The target is a bacterial HicB-like antitoxin domain-containing protein.

Target sequence: MENSSKKLYNYTVLLEKEQDGGYHAFCPVLKGCHSQGDTFEEAVENITEAIELYLESLMADHQPIPKEDLIVKPLTIIV

Starting nanobody, numbered sequentially like the target: QVQLQESGGGLVQAGGSLRLSCAASGNIESIRAVGWYRQAPGKEREFVAGIGPRAVLTADSVKGRFTISRDNAKNTVYLQMNSLKPEDTAVYYCAAFNISDGRFYWGQGTQVTVSS

Co-folded model of the target and the binder:
């Protein structure tokens, strides 16, 4: 049976493919929250844990947890 | 119950180095992550660095100078502090988040004083 004391947080992560074949990941709403990985899946797992650490640090210092109101809209530009 | 004990603080000249230790004991099976925090006189406590099973997070103010690491065999987390500055003077606390009860457990703190 699930522990009902857990809270769910939703954050958007962006990944950038690096020239050496790895990935850099970051969470735009959480300033300074970055990670990397050698594969896409590793980068996602690492940024997930980095976000968890970030939120825990805010909770430890009794700081507000940022809510995401980010919208991501791909645009096609003709020049 | 989880007990955390910091050690390694002291007086050091600017430019110097210290290594802090945070030893964990008790019911530590549900501890996922350990963090270092600091509080300077007259200021609010601030996050310095944290370490989980897969990831490390370091505050921008100390990035490149402080490194967090873990020795799982000793249940100890370290904070290596290099290129210390007078503004790094603070009481440094380690804290652990226990996922089974949703509580933070704190050490009593270790004083770091950086003189010019």

All structures and binding effects here are predictions, not measurements, and may be mistaken.

Round 1 swaps G to S at position 52 and F to W at position 104, and predicted affinity goes down. In the starting design, the first incumbent, G52 of CDR2 grazes target E49 and L53, while F104 of CDR3 rests against target E56, M59 and A60. Both swaps add bulk and may crowd the interface, but the variant has no reliable pose to confirm this.

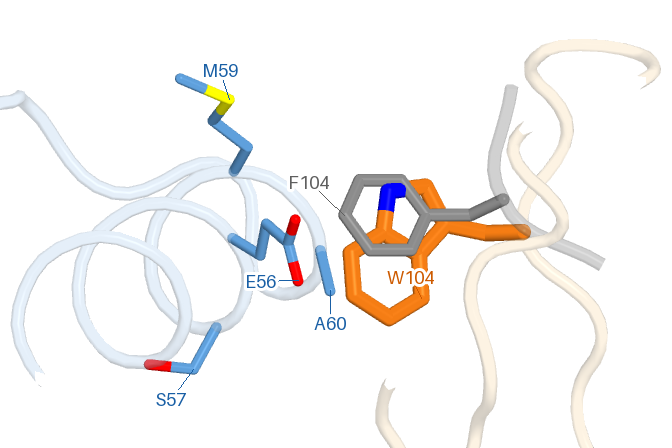
F to W at position 104 beside target E56, S57, M59 and A60, with the old side chain gray, the new one orange and target residues blue. Each close-up shows one of several predicted models, with close polar atoms joined by dashes; the description keeps to bonds found in a majority of the models.

Round 2, G to L at position 50 and F to D at position 104, likely gives a poorer binder than the incumbent. Its placement is uncertain. Leucine may not fit where G50 skims target L53, and aspartate would bring negative charge toward target E56.

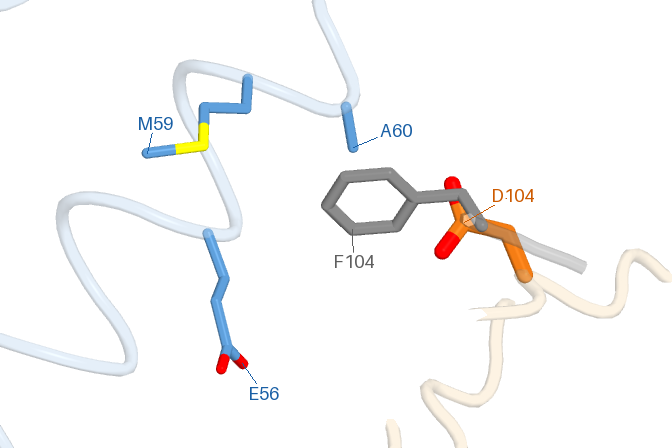
F to D at position 104, with target E56, M59 and A60.

Under round 3's swaps, R to Q at position 54 and F to G at position 104, modelled binding is worse. R54 in CDR2 forms a salt bridge with target E45 and hydrogen bonds to N46 and E49. Glutamine lacks the charge and glycine removes the ring at 104, so either could explain why no convincing pose emerges.

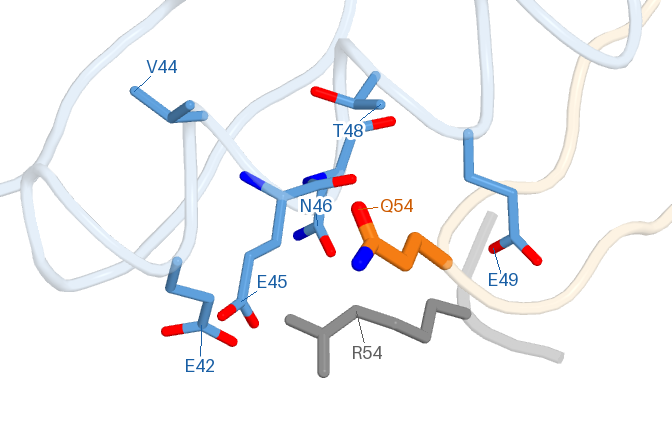
R to Q at position 54, overlaid on the earlier design's pose, near target E42, E45, N46 and E49.

With L to R at position 57 and F to R at position 97 in round 4, expected affinity holds about level. The binder's R57 keeps leucine's contacts with target L53 and Y54 and adds a hydrogen bond to target S57. R97 lies against target E56 as phenylalanine did, and binder R32 gains a salt bridge to E49. The extra bonds bring no clear advantage, so the incumbent stays.

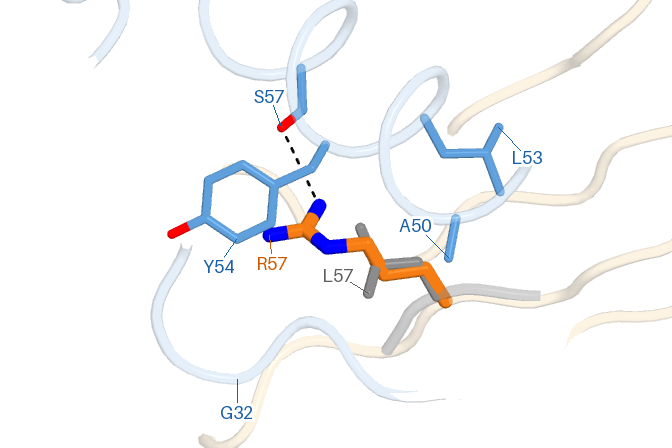
L to R at position 57, with target L53, Y54 and S57.

Round 5, F to Y at position 97 and S to V at position 100, produces tighter predicted binding. Y97 in CDR3 keeps the contact with target E56 and extends to M59, while binder I99 gains a backbone hydrogen bond to target K6. Position 100 makes no lasting contact either way. Tyrosine is the more obvious contributor, though valine could influence the loop's shape. Both carry forward.

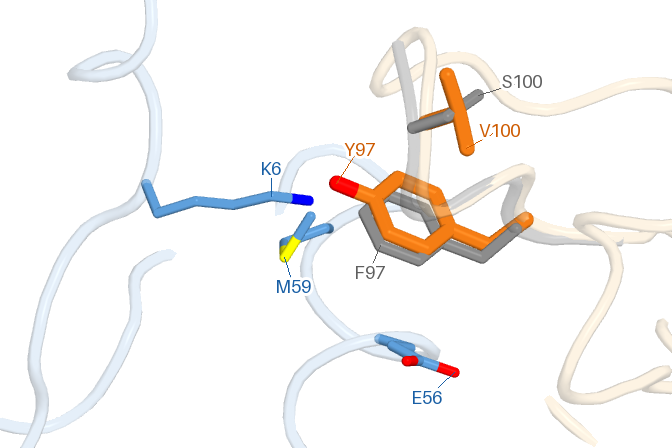
F to Y at position 97 and S to V at position 100, with target K6, E56 and M59.

Under A to S at position 33 and F to H at position 104 in round 6, computed affinity goes up. A33 in CDR1 only brushes target L53 and E56, whereas serine's hydroxyl hydrogen bonds to E56. H104 retains phenylalanine's contacts with target E56, M59 and A60 and adds a hydrogen bond to the E56 backbone. Each swap supplies a polar partner with little change in size, which plausibly explains the gain. This becomes the incumbent.

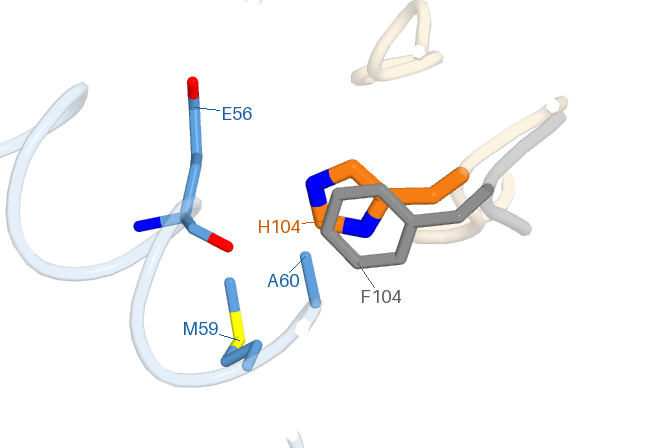
F to H at position 104, with target E56, M59 and A60.

Round 7, R to S at position 32 and L to Y at position 57, likely makes a far poorer binder. In the incumbent, R32 of CDR1 forms salt bridges with target E52 and E56, which serine cannot replace. Tyrosine may also fit badly where leucine meets target L53 and Y54. Without a dependable pose, both explanations are tentative.

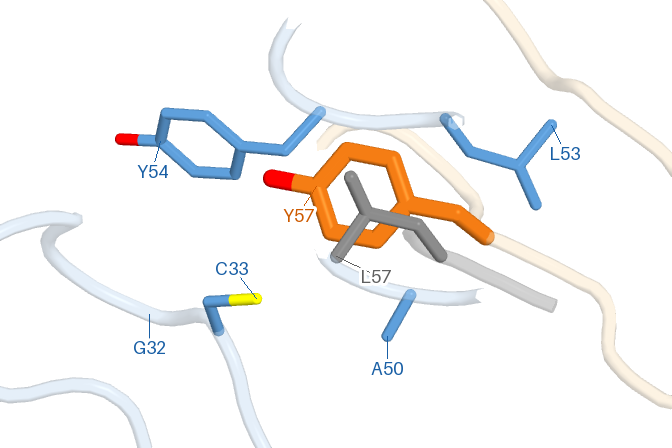
L to Y at position 57, with target A50, L53 and Y54.

Under round 8's I to P at position 99 and G to V at position 102, predicted binding is better. P99 only skims target K6, as isoleucine did, and V102 lightly touches K6 and M59 where glycine had no consistent contact. These contacts explain little, though adding proline and removing glycine may stiffen CDR3 in a useful shape. Both swaps are kept.

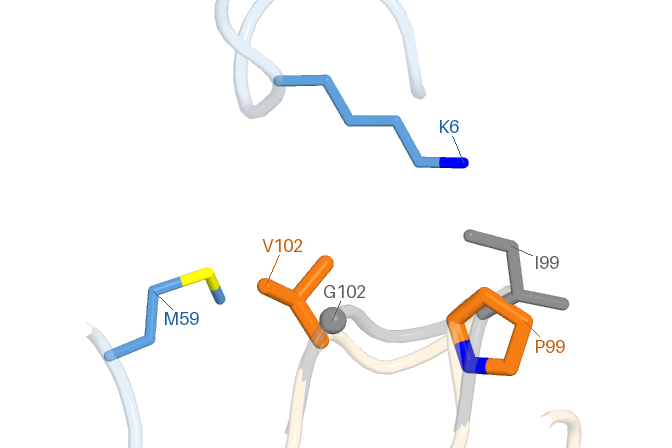
I to P at position 99 and G to V at position 102, with target K6 and M59.

As a result of I to L at position 51 and L to A at position 57 in round 9, modelled affinity decreases sharply. Position 51 remains marginal to target L53. Alanine at 57 gives up target Y54 and scarcely reaches L53, so lost hydrophobic contact is the likelier cause.

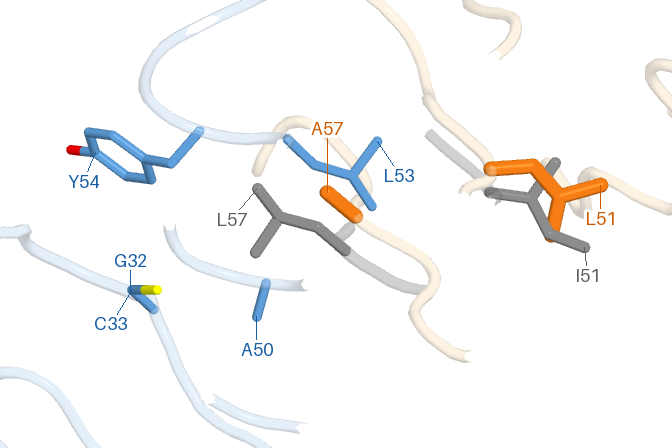
I to L at position 51 and L to A at position 57, with target L53 and Y54.

Round 10, P to R at position 53 and V to T at position 56, yields tighter predicted binding than the incumbent. Proline simply leans on target E49, but the binder's R53 makes both a salt bridge and a backbone hydrogen bond with it. T56, like valine, just grazes target L53. Arginine suits this acidic stretch and probably contributes more, though it is not tested alone. The pair joins the incumbent.

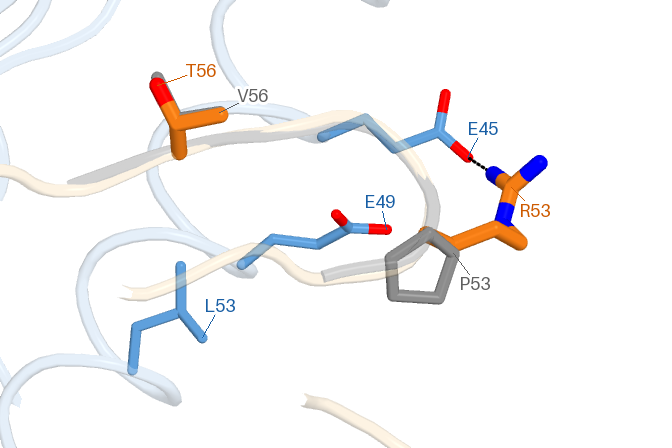
P to R at position 53 and V to T at position 56, with target E45, E49 and L53.

Under R to L at position 54 and Y to A at position 97 in round 11, expected affinity falls steeply. Leucine keeps the contacts with target E49 but forfeits the salt bridges R54 now makes with E42 and E45. Alanine loses target M59 and hardly reaches E56. Binder R53 also loses its salt bridge, and H104 its contact with M59, so both ends of the interface appear to suffer.

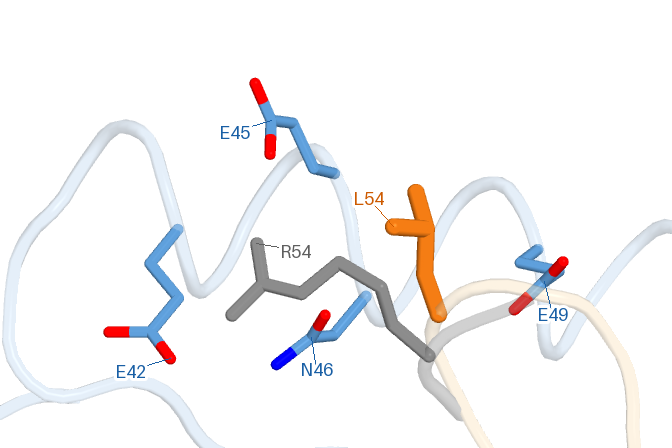
R to L at position 54, with target E42, E45, N46 and E49.

Round 12, G to F at position 52 and L to I at position 57, is likely a much poorer binder than the incumbent. F52 presses against target E49, E52 and L53, far more contact than glycine made, and I57 still meets L53 and Y54. However, binder R53 loses its backbone hydrogen bond to E49, A55 shifts from target N46 to A50, and framework Y37 leaves target S57. The ring may be wedging the binder out of position.

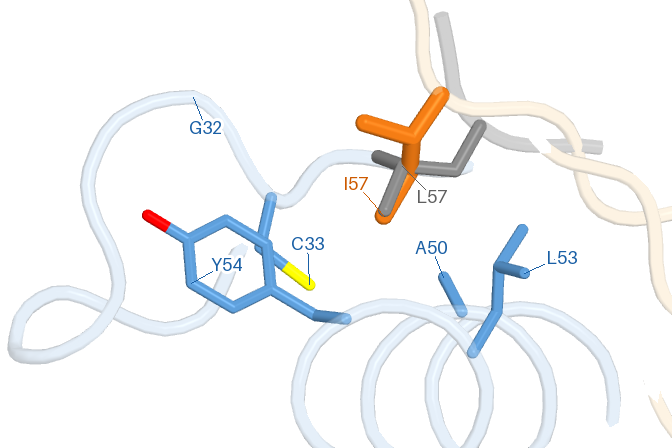
L to I at position 57, with target A50, L53 and Y54.

Under round 13's A to L at position 55 and L to I at position 57, predicted binding is far worse. L55 in CDR2 keeps alanine's backbone hydrogen bond and spreads from target N46 onto E49 and A50. Yet I57 loses target Y54, and binder R54 trades its E42 salt bridge for a hydrogen bond to N46. Extra bulk at 55 may displace the loop, and isoleucine's branching may fit less well.

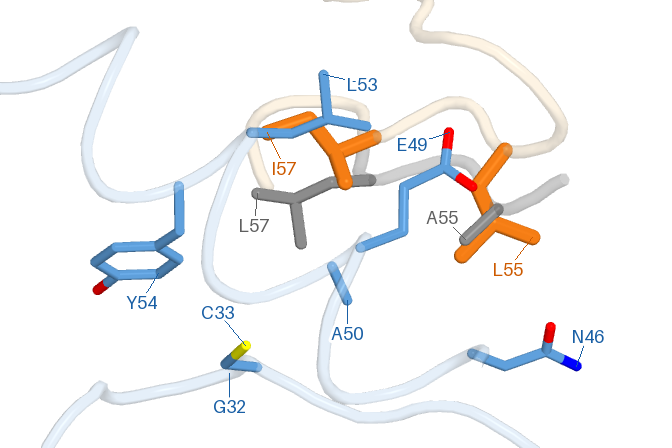
A to L at position 55 and L to I at position 57, with target N46, E49, A50, L53 and Y54.

With R to L at position 32 and L to H at position 57 in round 14, computed affinity decreases greatly. L32 loses the salt bridges to target E52 and E56, and binder H104 slips off M59. H57 still contacts target L53 and Y54. As in round 7, the lost charge is a plausible cause, but a ring at 57 again accompanies it.

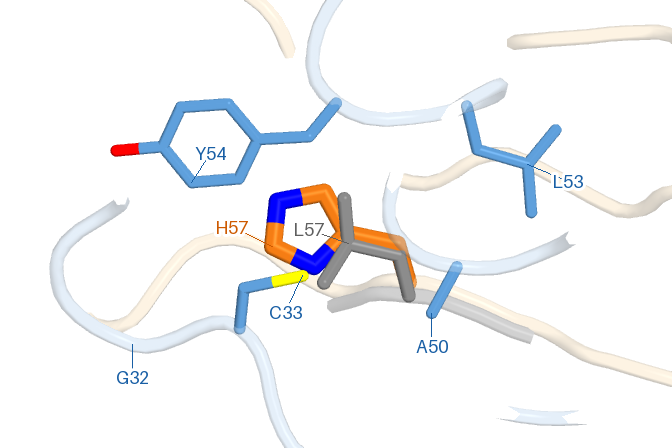
L to H at position 57, with target A50, L53 and Y54.

Round 15, V to Y at position 34 and R to K at position 53, produces roughly equivalent modelled binding. Position 34 has no regular target contact before or after. K53 keeps the backbone hydrogen bond to target E49 but not the salt bridge, while binder R54 gains contact with E42. That hydrogen bond and a positive charge nearby may be enough. The incumbent stays.

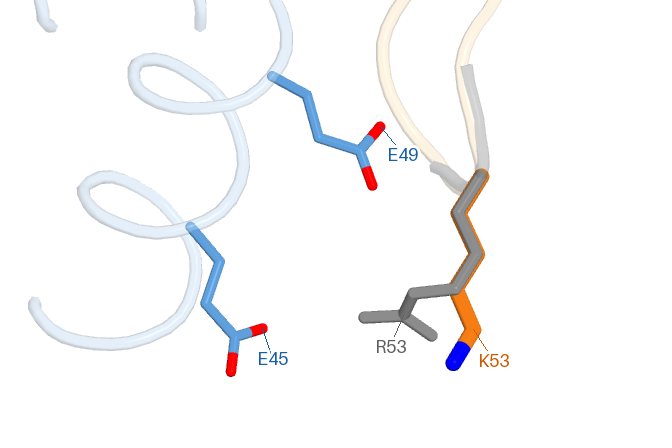
R to K at position 53, with target E45 and E49.

Under S to M at position 33 and G to M at position 50 in round 16, predicted affinity drops a long way. Methionine cannot replace serine's hydrogen bond to target E56, and both swaps put long side chains where small ones sat close to the target. No trustworthy pose results, so crowding remains an inference.

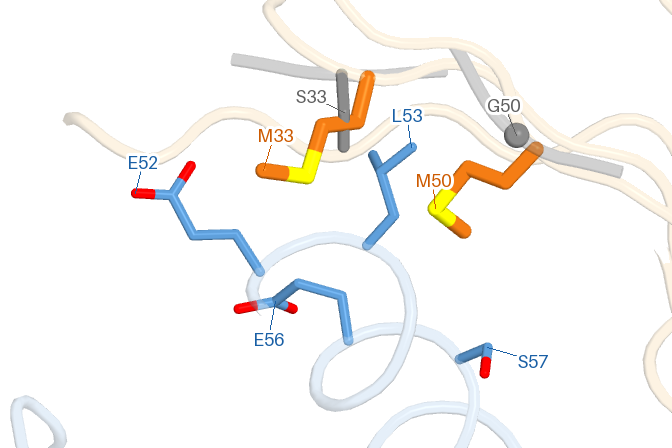
S to M at position 33 and G to M at position 50, with target E52, L53, E56 and S57.

Round 17, I to R at position 51 and A to L at position 55, likely gives a far poorer binder. R51, like isoleucine, only brushes target L53, and L55 again covers N46, E49 and A50. Binder R54 gains bonds to N46 and E49 but loses its E42 salt bridge, echoing round 13 and suggesting that leucine redirects it. Arginine at 51 could also disturb the nanobody's fold.

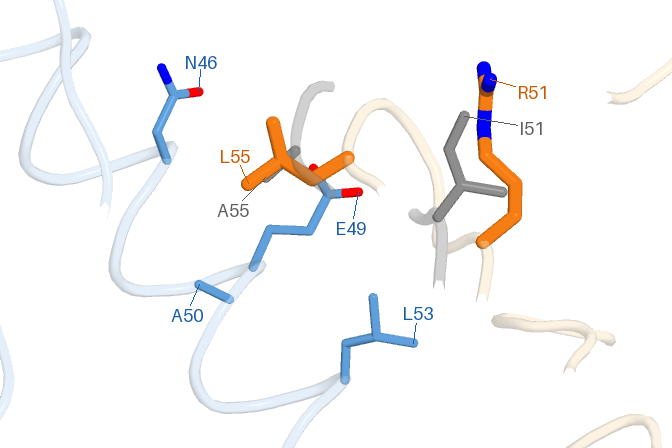
I to R at position 51 and A to L at position 55, with target N46, E49, A50 and L53.

The best design is the incumbent from round 10, which combines the swaps of rounds 5, 6, 8 and 10. It has a confidently modelled interface and is predicted to bind far better than the start.

Best design: QVQLQESGGGLVQAGGSLRLSCAASGNIESIRSVGWYRQAPGKEREFVAGIGRRATLTADSVKGRFTISRDNAKNTVYLQMNSLKPEDTAVYYCAAYNPVDVRHYWGQGTQVTVSS

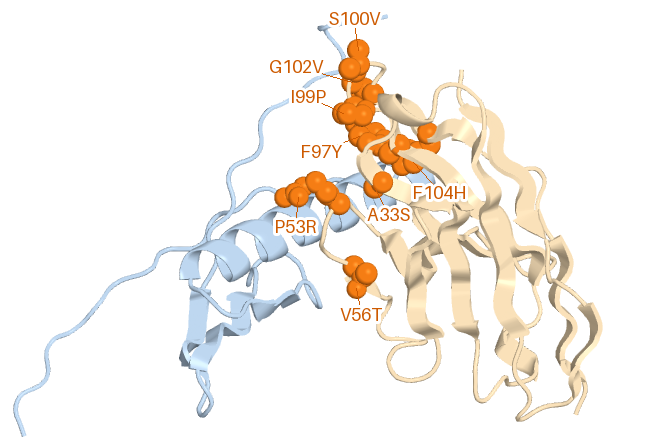
The whole final complex, with the target pale blue, the binder pale orange and side chains that differ from the start as orange spheres.

The predictions favor a binder that meets the target's helical glutamates with positive charge: R54 for E42 and E45, arginine or lysine at 53 near E49, and R32 for E52 and E56. Target E56 also takes hydrogen bonds from binder S33 and H104, and the rings of Y97 and H104 cover M59. Binder L57 suits target L53 and Y54, with arginine the only replacement seen without a predicted loss. In the final model, CDR3 carries P99 and V102, the latter against target S5 and K6. Framework Y37, R45, F47 and W106, never varied, hold target S57, A60 and D61.

The predictions disfavor removing the charge at binder positions 32 or 54, enlarging G50, G52 or A55, shrinking 57 or 97, and placing isoleucine, tyrosine or histidine at 57. At 104, tryptophan, aspartate and glycine appear only in weaker-predicted designs. Because every round pairs two swaps, each single-position preference is an inference, but added contact appears unhelpful when it comes at the cost of existing salt bridges and hydrogen bonds.